# A minibinder interface with Reinekea 3-oxoacyl-[acyl-carrier protein] reductase

The target is 3-oxoacyl-[acyl-carrier protein] reductase from Reinekea.

Target sequence: MNLLREPIDVLLLSNVMRAGVAALVKSLASQLSPYGIRVNNIIPGLIATDRIATLDAARSARSGISIEAHREQVWAQIPAKRYGQPEEFANAATFLLSDAASYINGTGLVVDGGKMKSL

Starting binder sequence: MRIQIVRSDNPDPELVFELLLKAAGKKPGPLRREDDDVVYREAADDPDFDITLQRDPRSGRWVGVLYDGFDRDDPAEAAEVAELRRRILRKAQ

Computed backbone of the complex, before any changes:
């Protein structure tokens, strides 16, 4: 991220939006719990979708490097050193839907291989 | 992009939609059904607020994914959201 004033303003706005999402999920969870409804937030990191594959191909071609080299650069920013798989994300979401999560309400589950270092 | 995972033991999907929209401060958009799916659109006051509910036929429970804050006009982002939603809802059956 860029620390110039304008990029700092964009970063601040992004943080405010993230906090707003957390407040929304807490509000939904609190208001809807009496009706037997649980609501939780699930936050994906970089997931190996068709969109990401297309972006990787375009970005590597634009940079003049192999797609493998491009992916190594992206994966370096992820502690797990790889993309998450769509099934890994779906498993986390399905856990939140299951009875195993019956006492989990109004929280956020980050599924990103450790990439997110701040709120 | 905001993805909320909704689990309801309430058997009435229209009530679930009504409660979710009211609690989020949103006006109801058109209802769309696709097989056992019920989809609301926030066409009146928030086109980026989309709720999909699907009934588990074994338990009668409704599960859903609420999307907020993605760029619907970006076809690649919209397709990614749809793909993840389909995987979540299919696995929940």
């Amino acid at each position: 991220m860029n620390l110039l004033r304008e990029p700092i303003d964009v970063l601040l706005l992004s943080n405010v939006m993230r906090a707003g999402v957390a407040a929304l999920v807490k509000s939904l969870a609190s208001q809807l719990s009496p009706y037997g409804i649980r609501v939780n937030n699930i936050i994906p990191g970089l997931i190996a979708t068709d969109r990401i594959a297309t972006l990787d191909a375009a970005r590597s071609a634009r940079s003049g490097i192999s797609i493998e080299a491009h992916r190594e650069q992206v994966w370096a920013q992820i502690p797990a050193k790889r993309y998450g798989q769509p099934e890994e994300f779906a498993n986390a979401a399905t856990f939140l839907l299951s009875d195993a999560a019956s006492y989990i309400n109004g929280t956020g589950l980050v599924v990103d291989g450790g990439k997110m270092k701040s709120l | 992009m905001r993805i909320q995972i909704v689990r309801s033991d309430n058997p009435d999907p229209e009530l679930v939609f009504e409660l979710l929209l009211k609690a989020a401060g949103k006006k109801p958009g058109p209802l769309r059904r696709e097989d056992d799916d019920v989809v609301y659109r926030e066409a009146a006051d928030d086109p980026d607020f989309d709720i999909t509910l699907q009934r588990d036929p074994r338990s009668g429970r409704w599960v859903g994914v609420l999307y907020d804050g993605f760029d619907r006009d970006d076809p690649a982002e919209a397709a990614e959201v749809a793909e993840l939603r389909r995987r979540i809802l299919r696995k929940a059956q």

All structures and outcomes described here are computed predictions, not experimental measurements.

## The binder's first strand and its helices

After R7V and D68A, the binder is predicted to hold the target far more loosely than does the template, the best design so far and at this point the starting sequence. Binder Arg7, on the first strand, forms a backbone hydrogen bond with target Arg38, while its side chain makes a salt bridge with target Asp99 and a hydrogen bond to the backbone of Leu97. Valine keeps the backbone pairing and the nonpolar contact but can make neither side-chain bond. Binder position 68 only grazes the target before and after, so the lost polar bonds are the likelier cause, although the substitutions are not tested apart. Neither is kept.

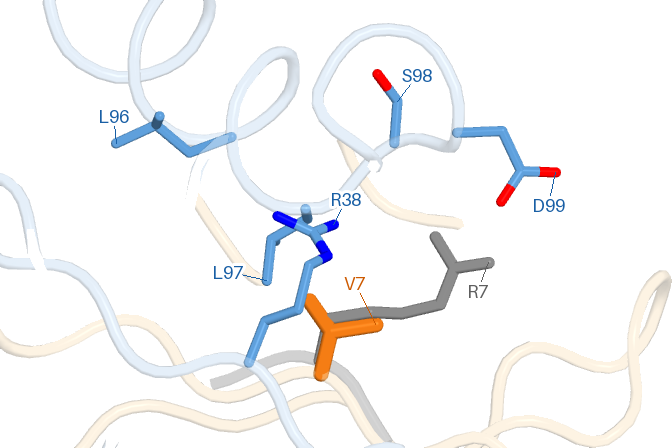
The R7V site near target Arg38, Leu97 and Asp99, with the old side chain in gray, the new one in orange and target residues in blue. Here and below, any dashes link polar atoms that lie close in one sampled model; the description keeps to bonds found in a majority of the models.

The design with I5W and I88V signals a possible loss of affinity in the model. Binder Ile5 sits among target Ile42, Ala93, Leu96 and Leu97. Tryptophan gives up Leu96 and reaches target Phe89, which the shortened residue 88 on the binder's second helix no longer touches. Nearby, binder Ile3 loses its backbone bond to target Ile42 and its contact with Ile42 and Pro44. This suggests that the bulky ring disturbs the strand pairing, though Val88 may contribute. The template stands.

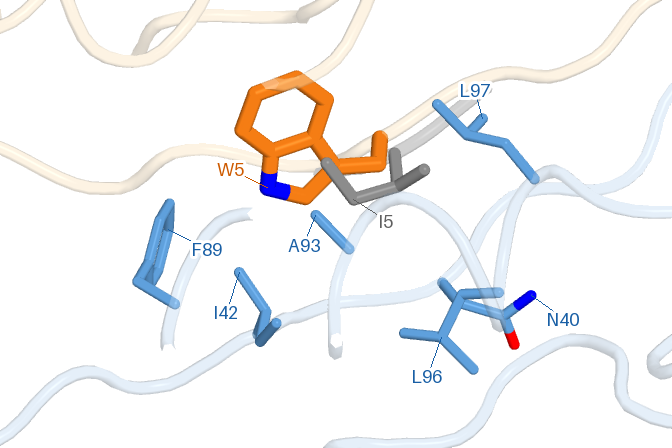
The I5W site with target Ile42, Phe89, Ala93, Leu96 and Leu97.

For V16L with A23M, the prediction is much weaker binding. In the template's first helix, Val16 rests against target Ile37 and Ala23 against target Gln31. The new design cannot be placed reliably on the target, so there are no new contacts to compare. Both substitutions add bulk, and crowding of this helix face is a plausible but untested explanation. Both are discarded.

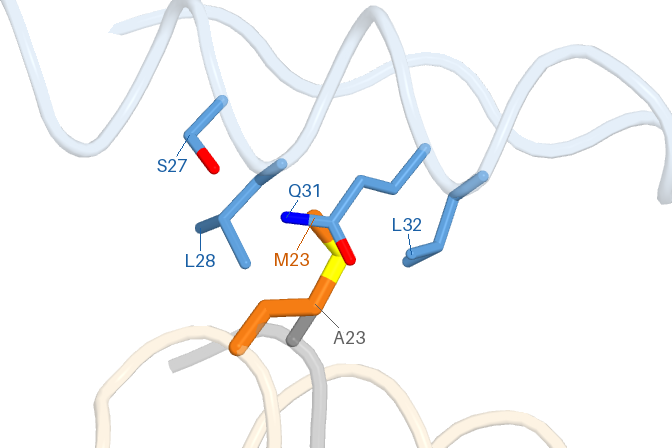
The A23M site near target Leu28, Gln31 and Leu32, with the variant superimposed on the template's pose.

With V6Y and E80W, the binder is expected to grip the target far less tightly than the template does. Binder Val6 originally touches target Val39, and binder Glu80, on the second helix, forms a hydrogen bond with target Thr49 and a salt bridge with Arg51. Again the model finds no dependable arrangement of the complex. Tryptophan cannot reproduce the salt bridge and tyrosine may be too large for the strand position, but their effects cannot be separated. The template is unchanged.

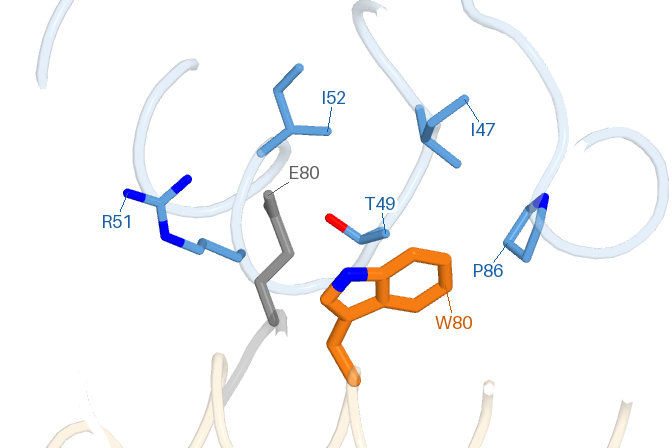
The E80W site with target Thr49, Arg51 and Ile52.

## Along the paired strands

The model flags Q4I with R7L as a possible affinity loss. Binder Gln4 lies against target Val25, Val39 and Asn41; isoleucine keeps Val25 and adds Val21, but loses both residues on the target's strand. Binder Leu7 retains the backbone bond to target Arg38 and touches Leu97, yet lacks arginine's bonds to Asp99 and the Leu97 backbone. Either set of losses could account for the result, and neither substitution is carried forward.

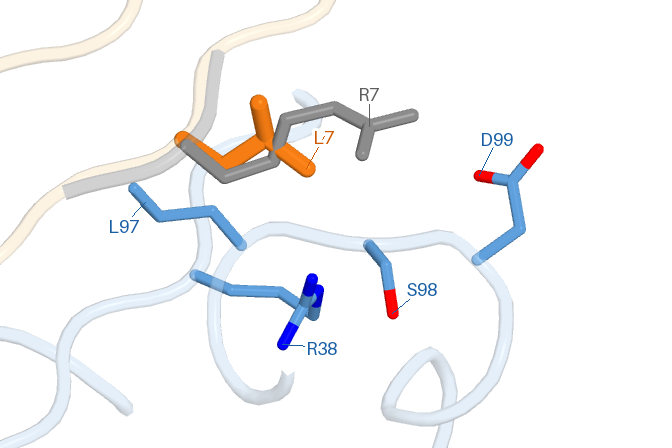
The R7L site with target Arg38, Leu97 and Asp99.

In short, I5S is predicted to make binding much worse. Serine has no stable contact with the target, whereas binder Ile5 both paired with the backbone of target Asn40 and filled the nonpolar patch around Ile42, Ala93, Leu96 and Leu97. The whole binder shifts: its Ile3 leaves target Ile42, and new contacts form around target Ile8 and Asp9. Because this substitution is made alone, it points to the hydrophobic side chain at position 5 as an anchor for the pose. Ile5 stays in the template.

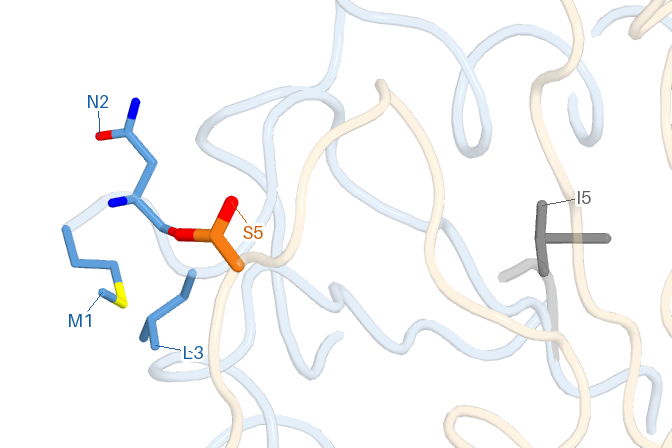
The I5S site near target Met1, Asn2 and Leu3, with the template superimposed on this design's pose.

After R7K and K91N, the modelled hold on the target is looser than the template's. Binder Lys7 reproduces the contacts of arginine, including the salt bridge to target Asp99. On the second helix, binder Asn91 keeps the hydrogen bond to target Asn91 and the contact with Thr94, but loses lysine's salt bridge to Glu87 and its contact with Ala90. The shorter, uncharged residue 91 is thus the more evident suspect, although a few contacts elsewhere also lapse and Lys7 is not cleared. The design is set aside.

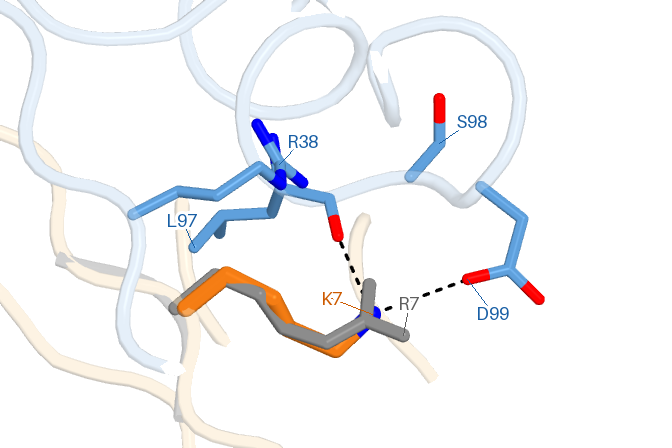
The R7K site with target Arg38, Leu97 and Asp99.

## The surface around target Val25 and the ends of the strand

The computed signal for Q4F is a large possible gain in affinity. Binder Phe4 keeps the contacts that glutamine made with target Val25, Val39 and Asn41, and extends them to Val21 and Leu24. Binder Ile3 also acquires a backbone hydrogen bond to target Asn41. The flat, nonpolar ring appears to bridge the target's helix and strand, covering a largely hydrophobic surface that glutamine used only in part. The gain belongs to this single substitution, and the design becomes the template.

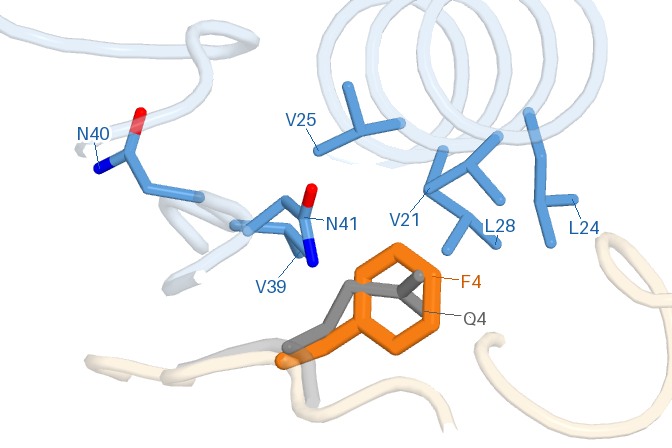
The Q4F site with target Val21, Leu24, Val25, Val39 and Asn41.

The verdict on F4M with D9Y is that much worse binding is likely, according to the model. Binder Met4 touches only target Leu24 and Val25, surrendering Val21, Val39 and Asn41. In the loop after the strand, binder Tyr9 keeps aspartate's backbone bond to target Gly36, leans on that residue and adds a hydrogen bond to Asp99. The visible losses lie at position 4, suggesting that a flexible chain replaces the ring poorly, but a cost from Tyr9 cannot be excluded. The template keeps Phe4 and Asp9.

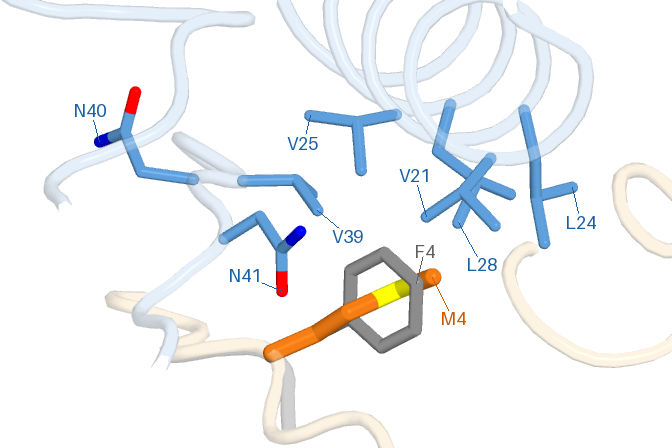
The F4M site with target Val21, Leu24, Val25, Val39 and Asn41.

With R2E and E77L, the binder is predicted to hold on about as tightly as the template does. Binder residue 2 touches target Val21 whichever charge it carries, consistent with a contact made by the nonpolar part of the side chain. Binder Glu77 only brushes target Arg51, and Leu77 makes no lasting contact here. The salt bridge from binder Glu80 to target Arg51 disappears without an evident net cost. The pair is not adopted.

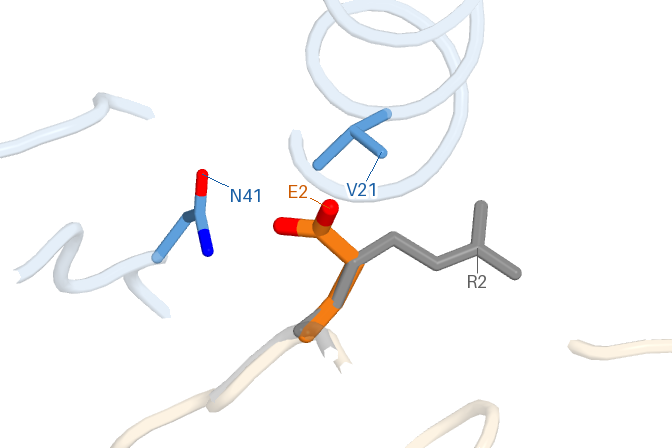
The R2E site with target Val21 and Asn41.

The substitution D9E registers as possibly neutral for computed affinity. Binder Glu9 makes the same backbone bond to target Gly36 as aspartate, and its longer side chain brings a negative charge near target Asp99 with no clear penalty. A bond made through the main chain would be expected to tolerate so conservative an exchange. The template retains Asp9.

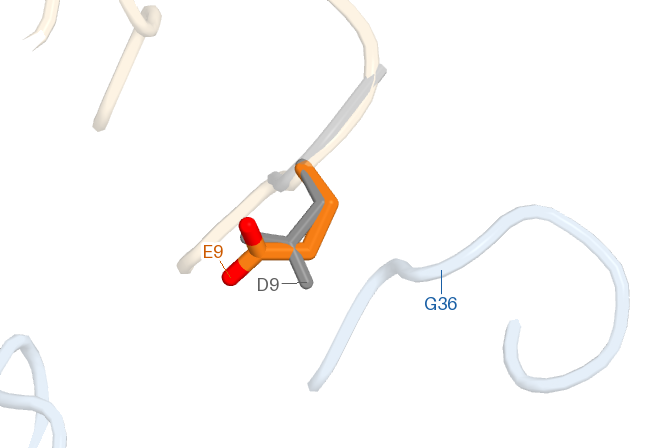
The D9E site beside target Gly36.

For F4T, the model's answer is likely weaker binding. Binder Thr4 forms a hydrogen bond to target Asn41 but gives up all of the ring's nonpolar contacts, and binder Ile3 loses its backbone bond to Asn41 and its contact with Pro44. Binder Glu83 makes new contacts around target Thr49 and Asp50, which do not make up the difference. A small polar residue apparently leaves too much hydrophobic surface uncovered, and Phe4 remains.

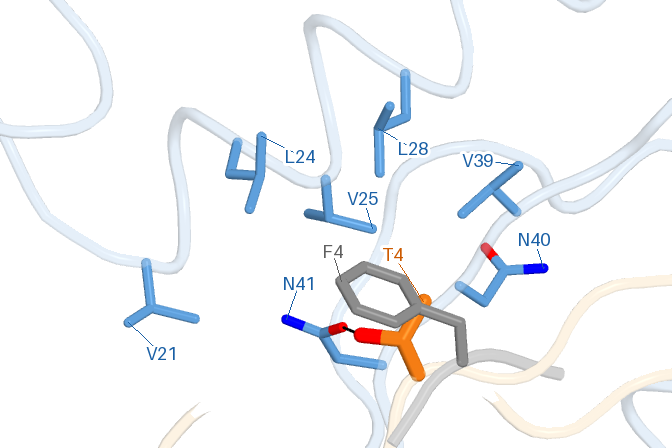
The F4T site with target Val21, Leu24, Val25, Val39 and Asn41.

## The binder's body and its contact face

After D48N and Y67L, the binder is predicted to hold the target more tightly than the template does. Binder residue 48 lies in a loop and residue 67 in the fifth strand, and neither has a persistent contact with the target before or after. The contacts therefore do not explain the gain. An effect on the binder's own fold or charge is conceivable, but neither substitution can be credited alone. Both enter the template.

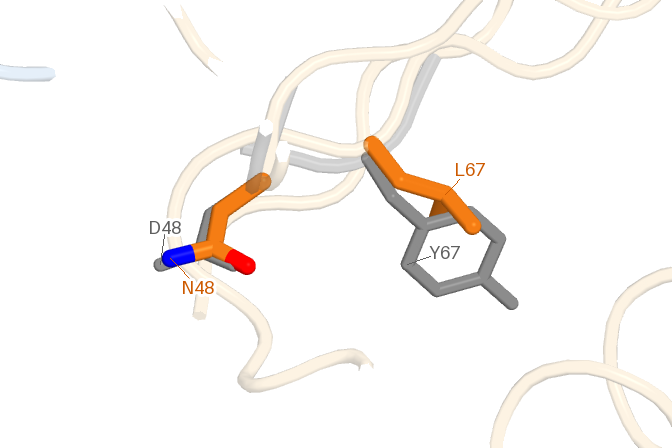
The D48N and Y67L sites, with no target residue close enough to be drawn.

The prediction for F4W flags a possible loss of affinity. Binder Trp4 keeps target Leu24, Val25 and Val39 and reaches Leu28, but releases Val21 and Asn41. Elsewhere, binder Asp74 gains a salt bridge to target Arg51, and binder Arg7 loses its nonpolar contact with target Leu97. The larger ring seems to sit differently on the surface, so shape probably matters here beyond size or aromatic character. The template keeps phenylalanine.

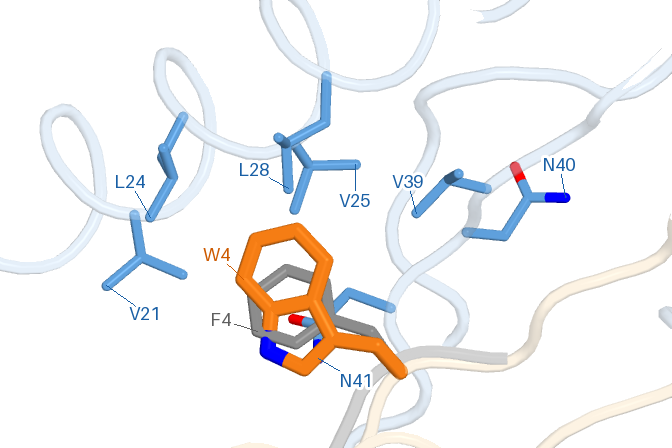
The F4W site with target Val21, Leu24, Val25, Leu28, Val39 and Asn41.

Put briefly, R7Y with I88V is expected to bind less well. Binder Tyr7 offers target Asp99 a hydrogen bond in place of the salt bridge and loses the bond to the Leu97 backbone. Binder Val88 touches only target Ala93, and the salt bridge between binder Lys91 and target Glu87 lapses. Both sites seem to be weakened, so the loss cannot be assigned to one. Neither substitution is retained.

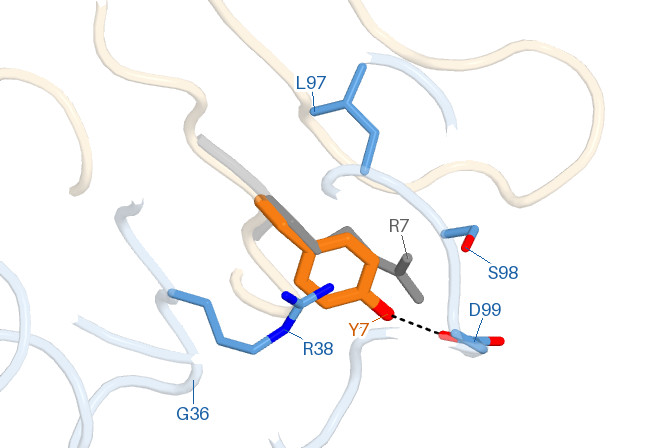
The R7Y site with target Arg38, Leu97 and Asp99.

With I5L and E77L, the binder's predicted hold is tighter than the template's. Binder Leu5 preserves the backbone bond to target Asn40 and the contacts with Ile42, Ala93, Leu96 and Leu97. Binder Leu77 now rests against target Arg51, which glutamate only skimmed, while binder Val6 and Arg7 lose nonpolar contact with target Val39 and Leu97, respectively. Since E77L gave no net gain alongside R2E, a better fit of Leu5 is plausible, but the new Arg51 contact may also count. Both substitutions are kept.

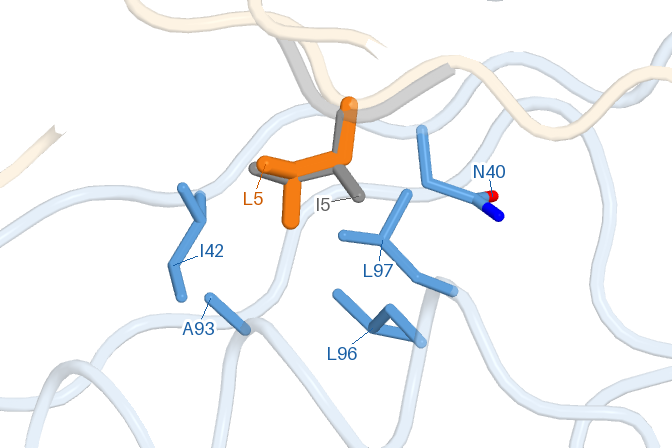
The I5L site with target Asn40, Ile42, Ala93, Leu96 and Leu97.

## The interface as a whole

The best design overall carries Q4F, I5L, D48N, Y67L and E77L. It is predicted to bind far better than the starting sequence, and its interface is modelled with confidence.

Final binder sequence: MRIFLVRSDNPDPELVFELLLKAAGKKPGPLRREDDDVVYREAADDPNFDITLQRDPRSGRWVGVLLDGFDRDDPALAAEVAELRRRILRKAQ

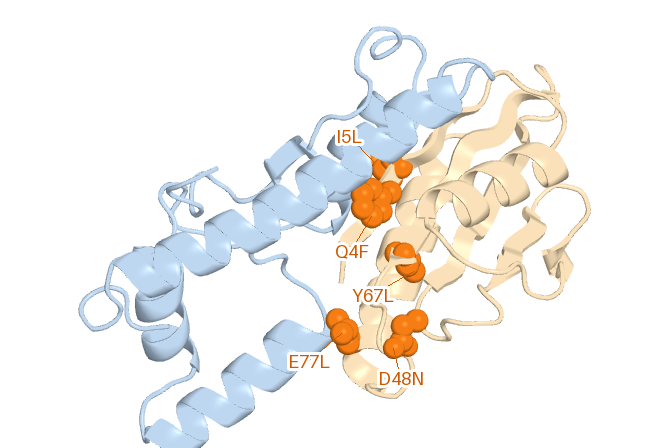
The final complex, with the target in pale blue, the binder in pale orange and the side chains that differ from the start as orange spheres.

The predictions favor a binder whose first strand pairs, through residues 3, 5 and 7, with target Ile42, Asn40 and Arg38, and presents well-fitted nonpolar side chains on both faces. At binder position 4 they prefer phenylalanine, which spans target Val21, Leu24, Val25, Val39 and Asn41. At position 5 they prefer a medium aliphatic residue, leucine or isoleucine, against target Ile42, Ala93, Leu96 and Leu97. Small polar residues are disfavored at both positions, and designs with tryptophan at either fare worse.

Around this core, the evidence comes mostly from paired substitutions and is less certain. It favors keeping binder Arg7 opposite target Asp99, Lys91 opposite target Glu87, and Ile88 against target Ala90 and Ala93. Binder positions 2 and 9 appear to tolerate glutamate. The predictions argue against enlarging binder Val16 and Ala23 together, and against placing large aromatic residues at both Val6 and Glu80.